A threonine on a β-strand of the bacterial small ribosomal subunit protein bS6 sits in the middle of this site, with a helix alongside. The binder is a nanobody, and both chains are numbered sequentially.

Target: MAQLTANYETVMVFSMKNGEESVNALVEKFSSLIGENGTITKVDTWGQRALAYPINDETVGYYVVINFTSKPDFPAELDRIYKITDGVLRSLIVAKDEEEVKEEPKEEEAPAAPAAEEPAAPAEQ

Starting nanobody: QVQLVESGGGLVQAGGSLRLSCAASGSFSGFGQVGWYRQAPGKQRDFLAVIISGGFTVYADSVKGRFTISRDNAKNTAYLQMNSLKVEDTAVYYCAAKDRSNPGYEYWGQGTQVTVSS

Here is the predicted structure of the unmutated complex.
Amino acid sequence: MAQLTANYETVMVFSMKNGEESVNALVEKFSSLIGENGTITKVDTWGQRALAYPINDETVGYYVVINFTSKPDFPAELDRIYKITDGVLRSLIVAKDEEEVKEEPKEEEAPAAPAAEEPAAPAEQ
Amino acid sequence: QVQLVESGGGLVQAGGSLRLSCAASGSFSGFGQVGWYRQAPGKQRDFLAVIISGGFTVYADSVKGRFTISRDNAKNTAYLQMNSLKVEDTAVYYCAAKDRSNPGYEYWGQGTQVTVSS
């Protein structure tokens, strides 16, 4: 009997101390790991961003978000690997509802409450 | 406001090739990444490929060696070259681009149908 798969989102923050090639290697490492254990549904690179507070004396990090499906036992293994991999400053894995990633932002002008539009554009300038 | 328009889809026999294009209505150089996705009926949207700053590319395992993503900033266009097509590659193909100055925003095209017959 096949095990059920679930939807996940993982956020990775990589150290930039060792340059762009080191970041690209980490992106390749984790995208391959996830692709071997599930199916990637989205890759979303946010790039270099300031950290809210220093991590290991670093004030910037390289942000990558990957959405994927996998069996429920894979996220624990992914988390374990994050924690032993040099260059991972921060990591997060969140379970998602199946249809959550299909709303694409459309900049349709509505006088909406500012809180509804805070998640990405205005706060990230 | 940027719009993305895919083209190049159609009907092709298994083993064949297609090149998809994704044309932007605005400046392509403002994008920090451009990617290709597909969705078959009744399935979730799958990631295929992304090209990011500096030309670094990431591919889904299912298409490595068969598909190649590229971008031409002068033409405001990204491409997906698809070789050795299989019936299971049948889907609607979407391009998406992420704004470099507003990384929380992503623009999507309307999709182009690719149908691979045996």

Nothing here is measured: the structures are predicted, and each outcome comes from comparing computed interfaces.

Initially, the binder's Gln33 hydrogen-bonds to that threonine, Thr45, and to the backbone of target Val43. Binder Phe47 and Val50 cover the strand, while Lys98 and Glu106 pair with target Asp44 and Lys42. Each candidate is built on the best design so far, the parent, and replaces it only by improving on it.

Val34 to Met, Ile52 to Leu, Phe56 to Val and Tyr105 to Arg are together predicted to be binding-neutral. In CDR2, Leu52 still meets target Thr45, and Val56 still meets Asn24 and Glu28 on the target helix, so the aromatic ring seems dispensable. Met34 and Arg105 make no lasting contact.

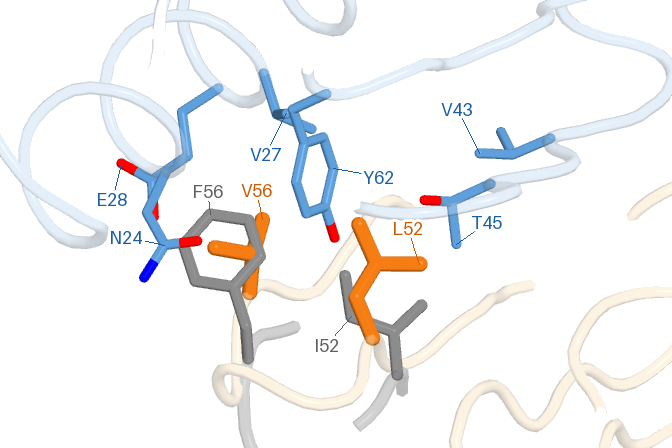
Phe56 to Val and Ile52 to Leu near target Asn24, Glu28 and Thr45, with old side chains gray, new ones orange and target residues blue. Each close-up shows one of several predicted models, with close polar atoms joined by dashes; some don't hold up in repeat predictions, and the text doesn't count them.

The Gly32 to Ser variant is modelled as a worse binder than the parent. This CDR1 position gains a hydrogen bond to the backbone of target Thr45 and the pose moves, but the contacts don't explain the loss.

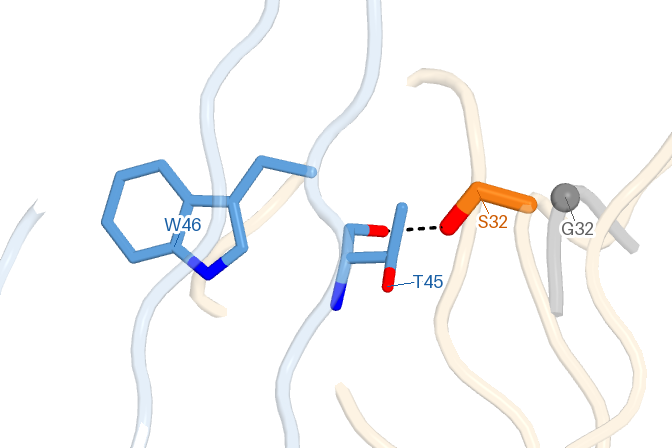
Gly32 to Ser by target Thr45 and Trp46, with the old binder laid onto the new pose.

Per the model, Val58 to Met probably lowers affinity. The CDR2 valine only grazes target Val27 and Ser31, whereas methionine presses against Val27. Fitting the longer chain may unsettle the rest of the interface.

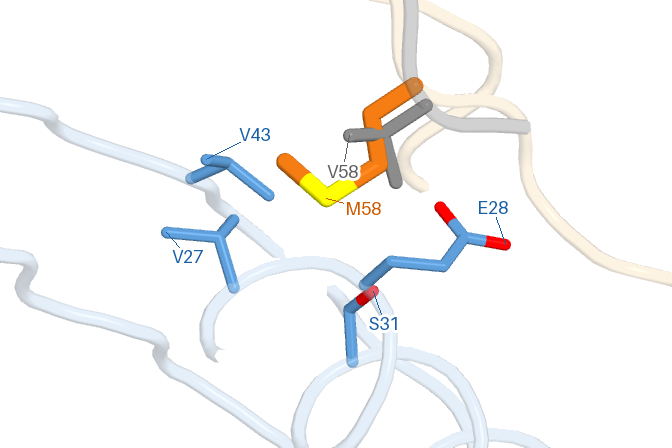
Val58 to Met beside target Val27 and Ser31.

Here's my read on Gln33 to Thr, Ile52 to Thr, Phe56 to Val and Gly104 to Ser: probably a large loss in predicted affinity. Thr33 bonds to target Thr45 but drops glutamine's bonds to the strand backbone, and Thr52 hardly reaches Thr45. Val56 adds target Val27, while Ser104 loses a faint contact with Trp46. I suspect the loosened hold on the strand, though no substitution is isolated.

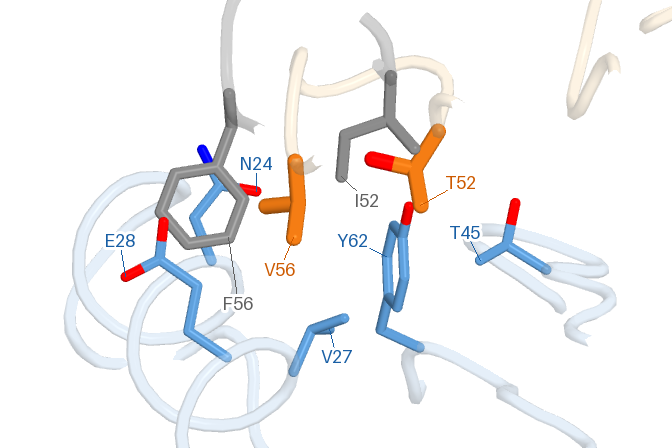
Phe56 to Val and Ile52 to Thr with target Asn24, Val27 and Thr45.

Ile52 to Leu, Gly54 to Ile, Phe56 to Val and Ser101 to Glu are a predicted gain for binding, and all carry forward. Where Gly54 had no stable partner, Ile54 lies against target Glu20, Val23, Asn24 and Tyr62, and its backbone bonds to Asn24. Leu52 keeps target Thr45, Val56 adds Val27, and Glu101 stays free. The substitutions at 52 and 56 appeared in a neutral candidate, so the new hydrophobic bulk at 54 is the likeliest, though unproven, cause.

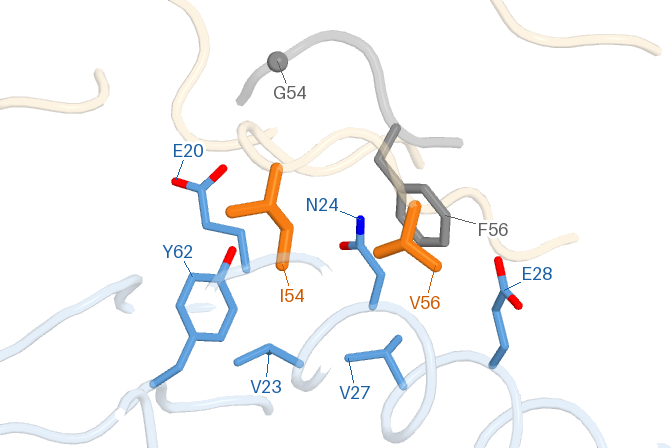
Phe56 to Val and Gly54 to Ile with target Glu20, Val23, Asn24 and Tyr62.

The Asn102 to Asp variant is computed to bind about as well as the parent. This CDR3 residue gives up only a glancing contact with Glu124 in the target's tail, so there is presumably little at stake.

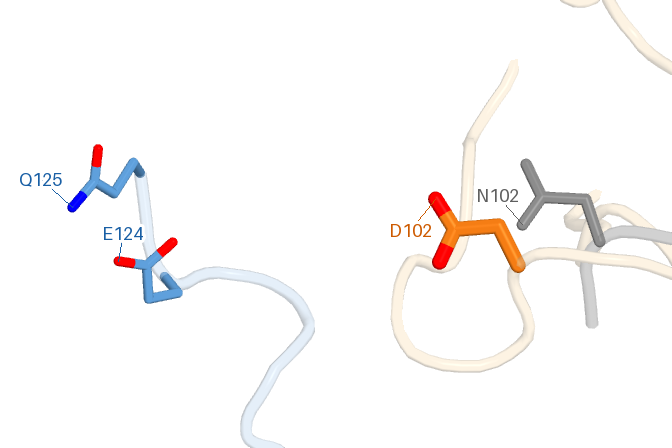
Asn102 to Asp with target Glu124 and Gln125.

Per the model, combining Gln33 to Asn, Leu52 to Phe, Glu101 to Ser and Tyr105 to Arg probably does not alter affinity. Phe52 spreads beyond target Thr45 to Val27, Val43, Tyr62 and Val64. However, the shorter Asn33 trades the strand backbone bonds for one to target Asp44, and binder Ile54 loses Asn24. With positions 101 and 105 out of contact, extra packing and lost bonds may simply cancel.

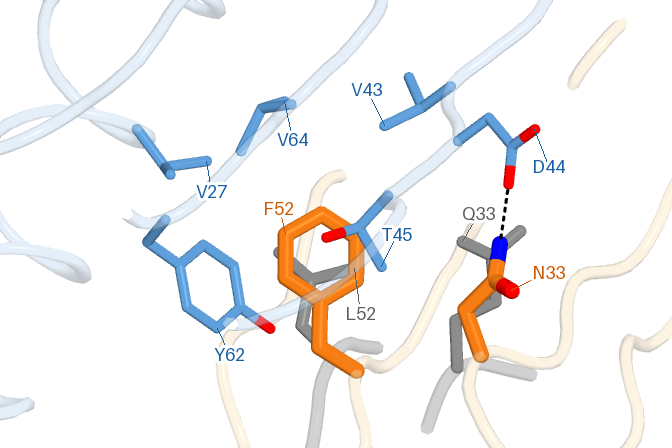
Leu52 to Phe and Gln33 to Asn with target Val43, Asp44, Thr45 and Tyr62.

My read on Gly104 to Tyr: probably a large loss in computed affinity. The CDR3 glycine merely brushes target Glu108, and the variant cannot be placed reliably. The loop may need glycine's flexibility or lack room for a ring.

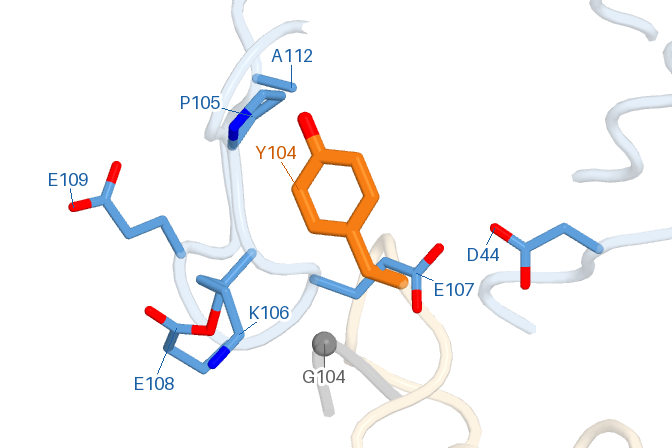
Gly104 to Tyr laid onto the parent's pose, with target Asp44 and Glu108.

Gly32 to Ser, on the current parent, is a predicted gain for binding and is kept. Where glycine only skimmed target Thr45, serine rests on it and bonds to its backbone. Binder Gln33 regains a bond to Thr45, Val56's backbone bonds to target Asn24, and binder Glu106 no longer crowds the like-charged Asp44. The same substitution hurt earlier, so its value apparently depends on the surroundings, perhaps the reshaped CDR2.

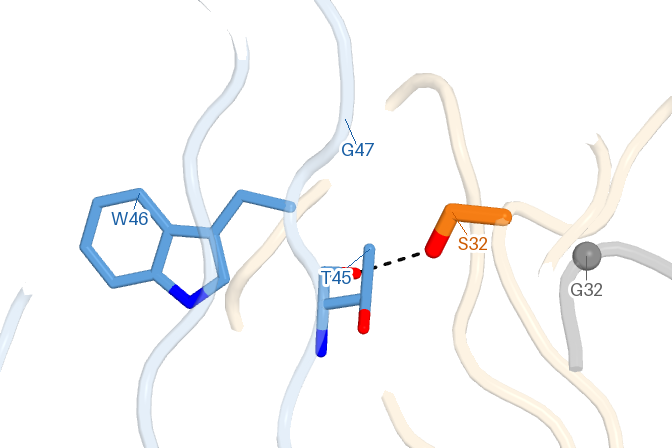
Gly32 to Ser with target Thr45, Trp46 and Gly47.

The variant with Leu52 to Lys, Ser53 to Ala, Lys98 to Gln and Tyr105 to Arg is modelled as a far worse binder than the parent. Leu52 was touching target Val27, Thr45 and Tyr62; lysine keeps only Thr45, adding a hydrogen bond. Gln98 loses the salt bridge to target Asp44, and Ala53 and Arg105 hold nothing. A charge in leucine's largely nonpolar niche could be costly.

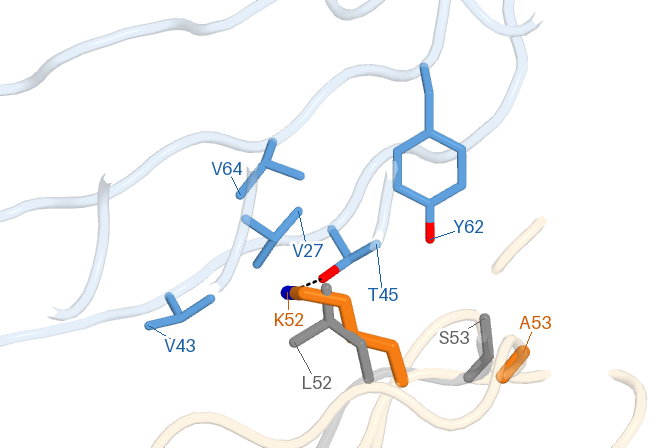
Leu52 to Lys and Ser53 to Ala with target Val27, Thr45 and Tyr62.

Per the model, Lys98 to Arg, Arg100 to Tyr, Asn102 to Glu and Pro103 to Ile together probably lower affinity. Arg98 keeps the salt bridge but approaches the target's positive Lys42. Binder positions 100, 102 and 103 all let go of target Arg49, and Ser32 leaves Thr45. New bonds from binder Ser53 to Tyr62 seemingly don't compensate.

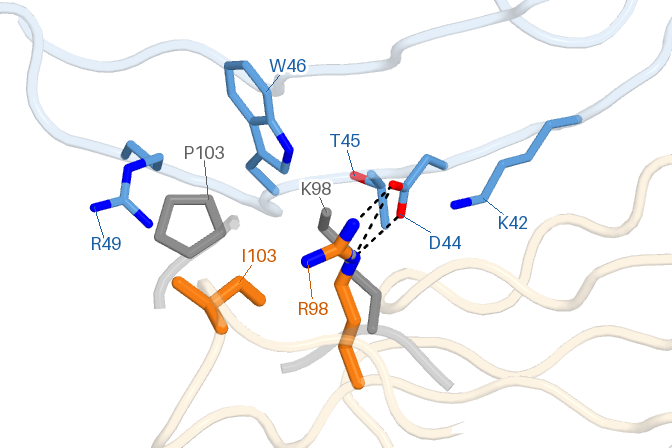
Lys98 to Arg and Pro103 to Ile with target Lys42, Asp44, Trp46 and Arg49, the old binder laid onto the new pose.

For Val50 to Ile, Arg100 to Leu, Gly104 to Leu and Tyr105 to Met, my read is a probable loss in predicted affinity. Ile50 still covers target Val43 and Met105 stays free, but Leu100 loses the backbone bond to target Arg49, which Leu104 only grazes. Binder Ser32 again leaves Thr45, and Gln33 swaps its Val43 bond for Asp44, suggesting that CDR3 changes can disturb CDR1.

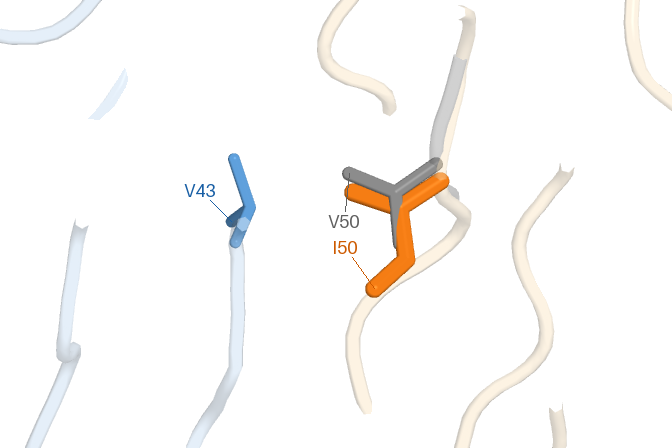
Val50 to Ile beside target Val43.

Lys98 to Gln alone is predicted to be binding-neutral. The salt bridge to target Asp44 disappears at little apparent cost. That points to the other substitutions in the Lys52 candidate, most plausibly Lys52 itself, for its steep drop.

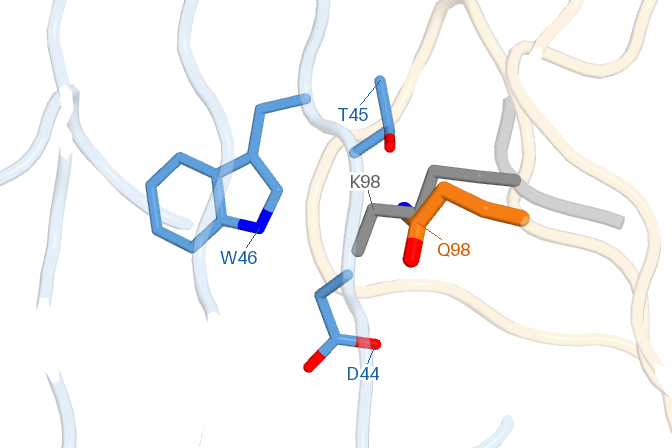
Lys98 to Gln with target Asp44 and Thr45.

The Gly104 to Tyr variant, now with Ser32 present, is again modelled as a far worse binder than the parent. Glycine has no regular target partner here, and tyrosine leaves no trustworthy pose, so I'd suspect loop shape.

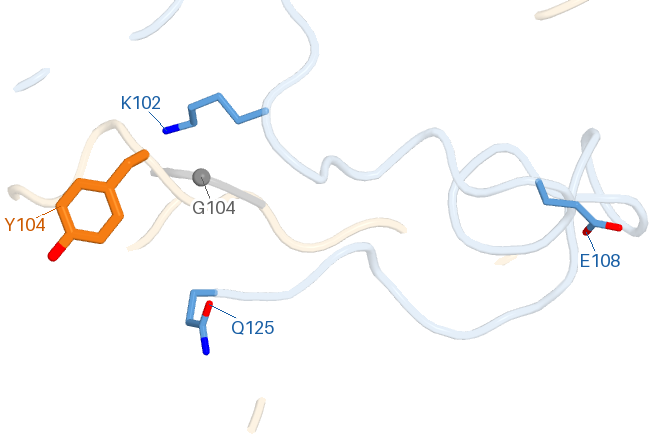
Gly104 to Tyr with target Lys102, Glu108 and Gln125.

Per the model, Ser53 to Arg, Thr57 to Ser, Val58 to Thr and Asp99 to Glu probably lower affinity sharply. In the parent, Val58 rests on target Ser31, Ser53 brushes Tyr62, and the other two are free. The variant has no dependable placement, so contacts cannot identify a culprit.

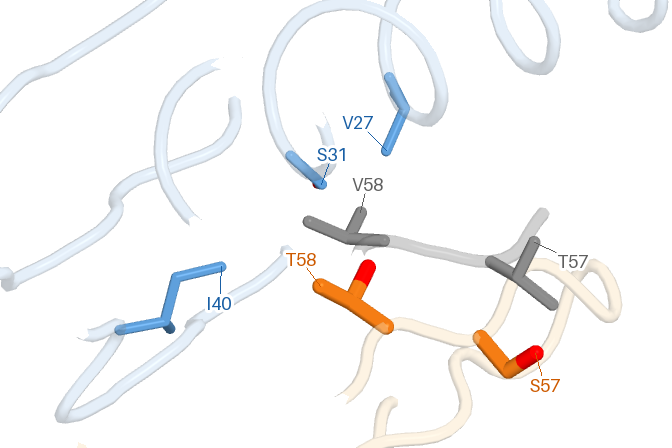
Val58 to Thr and Thr57 to Ser with target Val27, Ser31 and Ile40.

Here's my read on Arg100 to Tyr alone: probably a loss in predicted affinity. Tyrosine keeps the backbone bond to target Arg49 and adds contact with Gly47, while binder Val56 loses its bond to Asn24. The local contacts don't explain the drop.

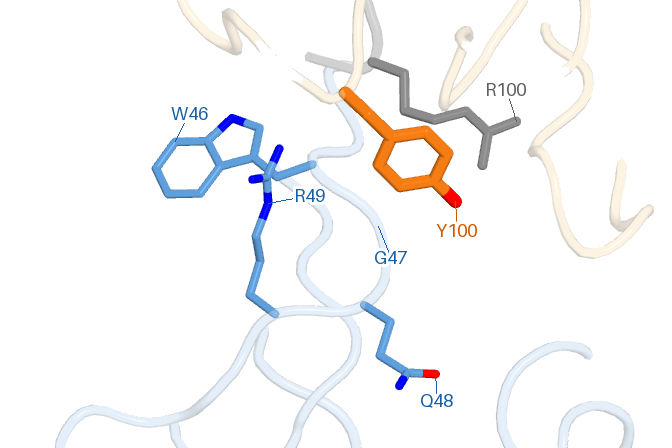
Arg100 to Tyr with target Gly47 and Arg49.

The best design overall carries Gly32 to Ser, Ile52 to Leu, Gly54 to Ile, Phe56 to Val and Ser101 to Glu. It is predicted to bind far better than the start, with a confidently modelled interface.

Final nanobody: QVQLVESGGGLVQAGGSLRLSCAASGSFSGFSQVGWYRQAPGKQRDFLAVILSIGVTVYADSVKGRFTISRDNAKNTAYLQMNSLKVEDTAVYYCAAKDRENPGYEYWGQGTQVTVSS

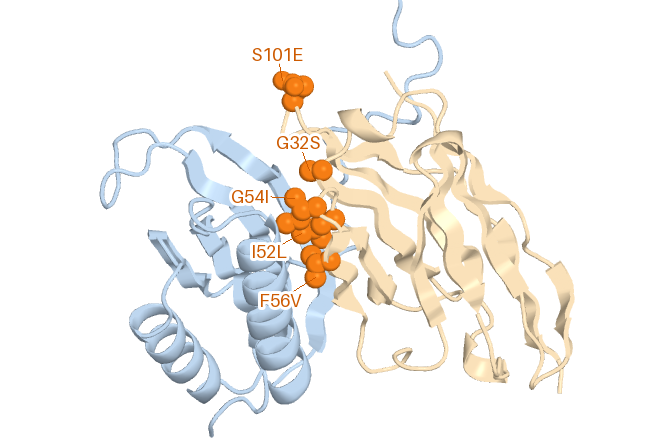
The final complex, target pale blue and binder pale orange, with side chains that differ from the start as orange spheres.

The predictions favor a binder that holds both strand and helix. On the strand, they favor Gln33, long enough to bond to the backbone of target Val43 and Thr45, plus Ser32 once CDR2 is reshaped. Binder Phe47 and Val50 supply nonpolar cover. Toward the helix and target Tyr62, they favor hydrophobic residues at 52, 54 and 56, with valine sufficient at 56 and preferred to methionine at 58.

In CDR3, they favor keeping Arg100, Gly104 and, less certainly, Pro103, while the Lys98 salt bridge looks optional. They argue against tyrosine at 100 or 104 and, from combined substitutions only, against polar or charged residues at 52.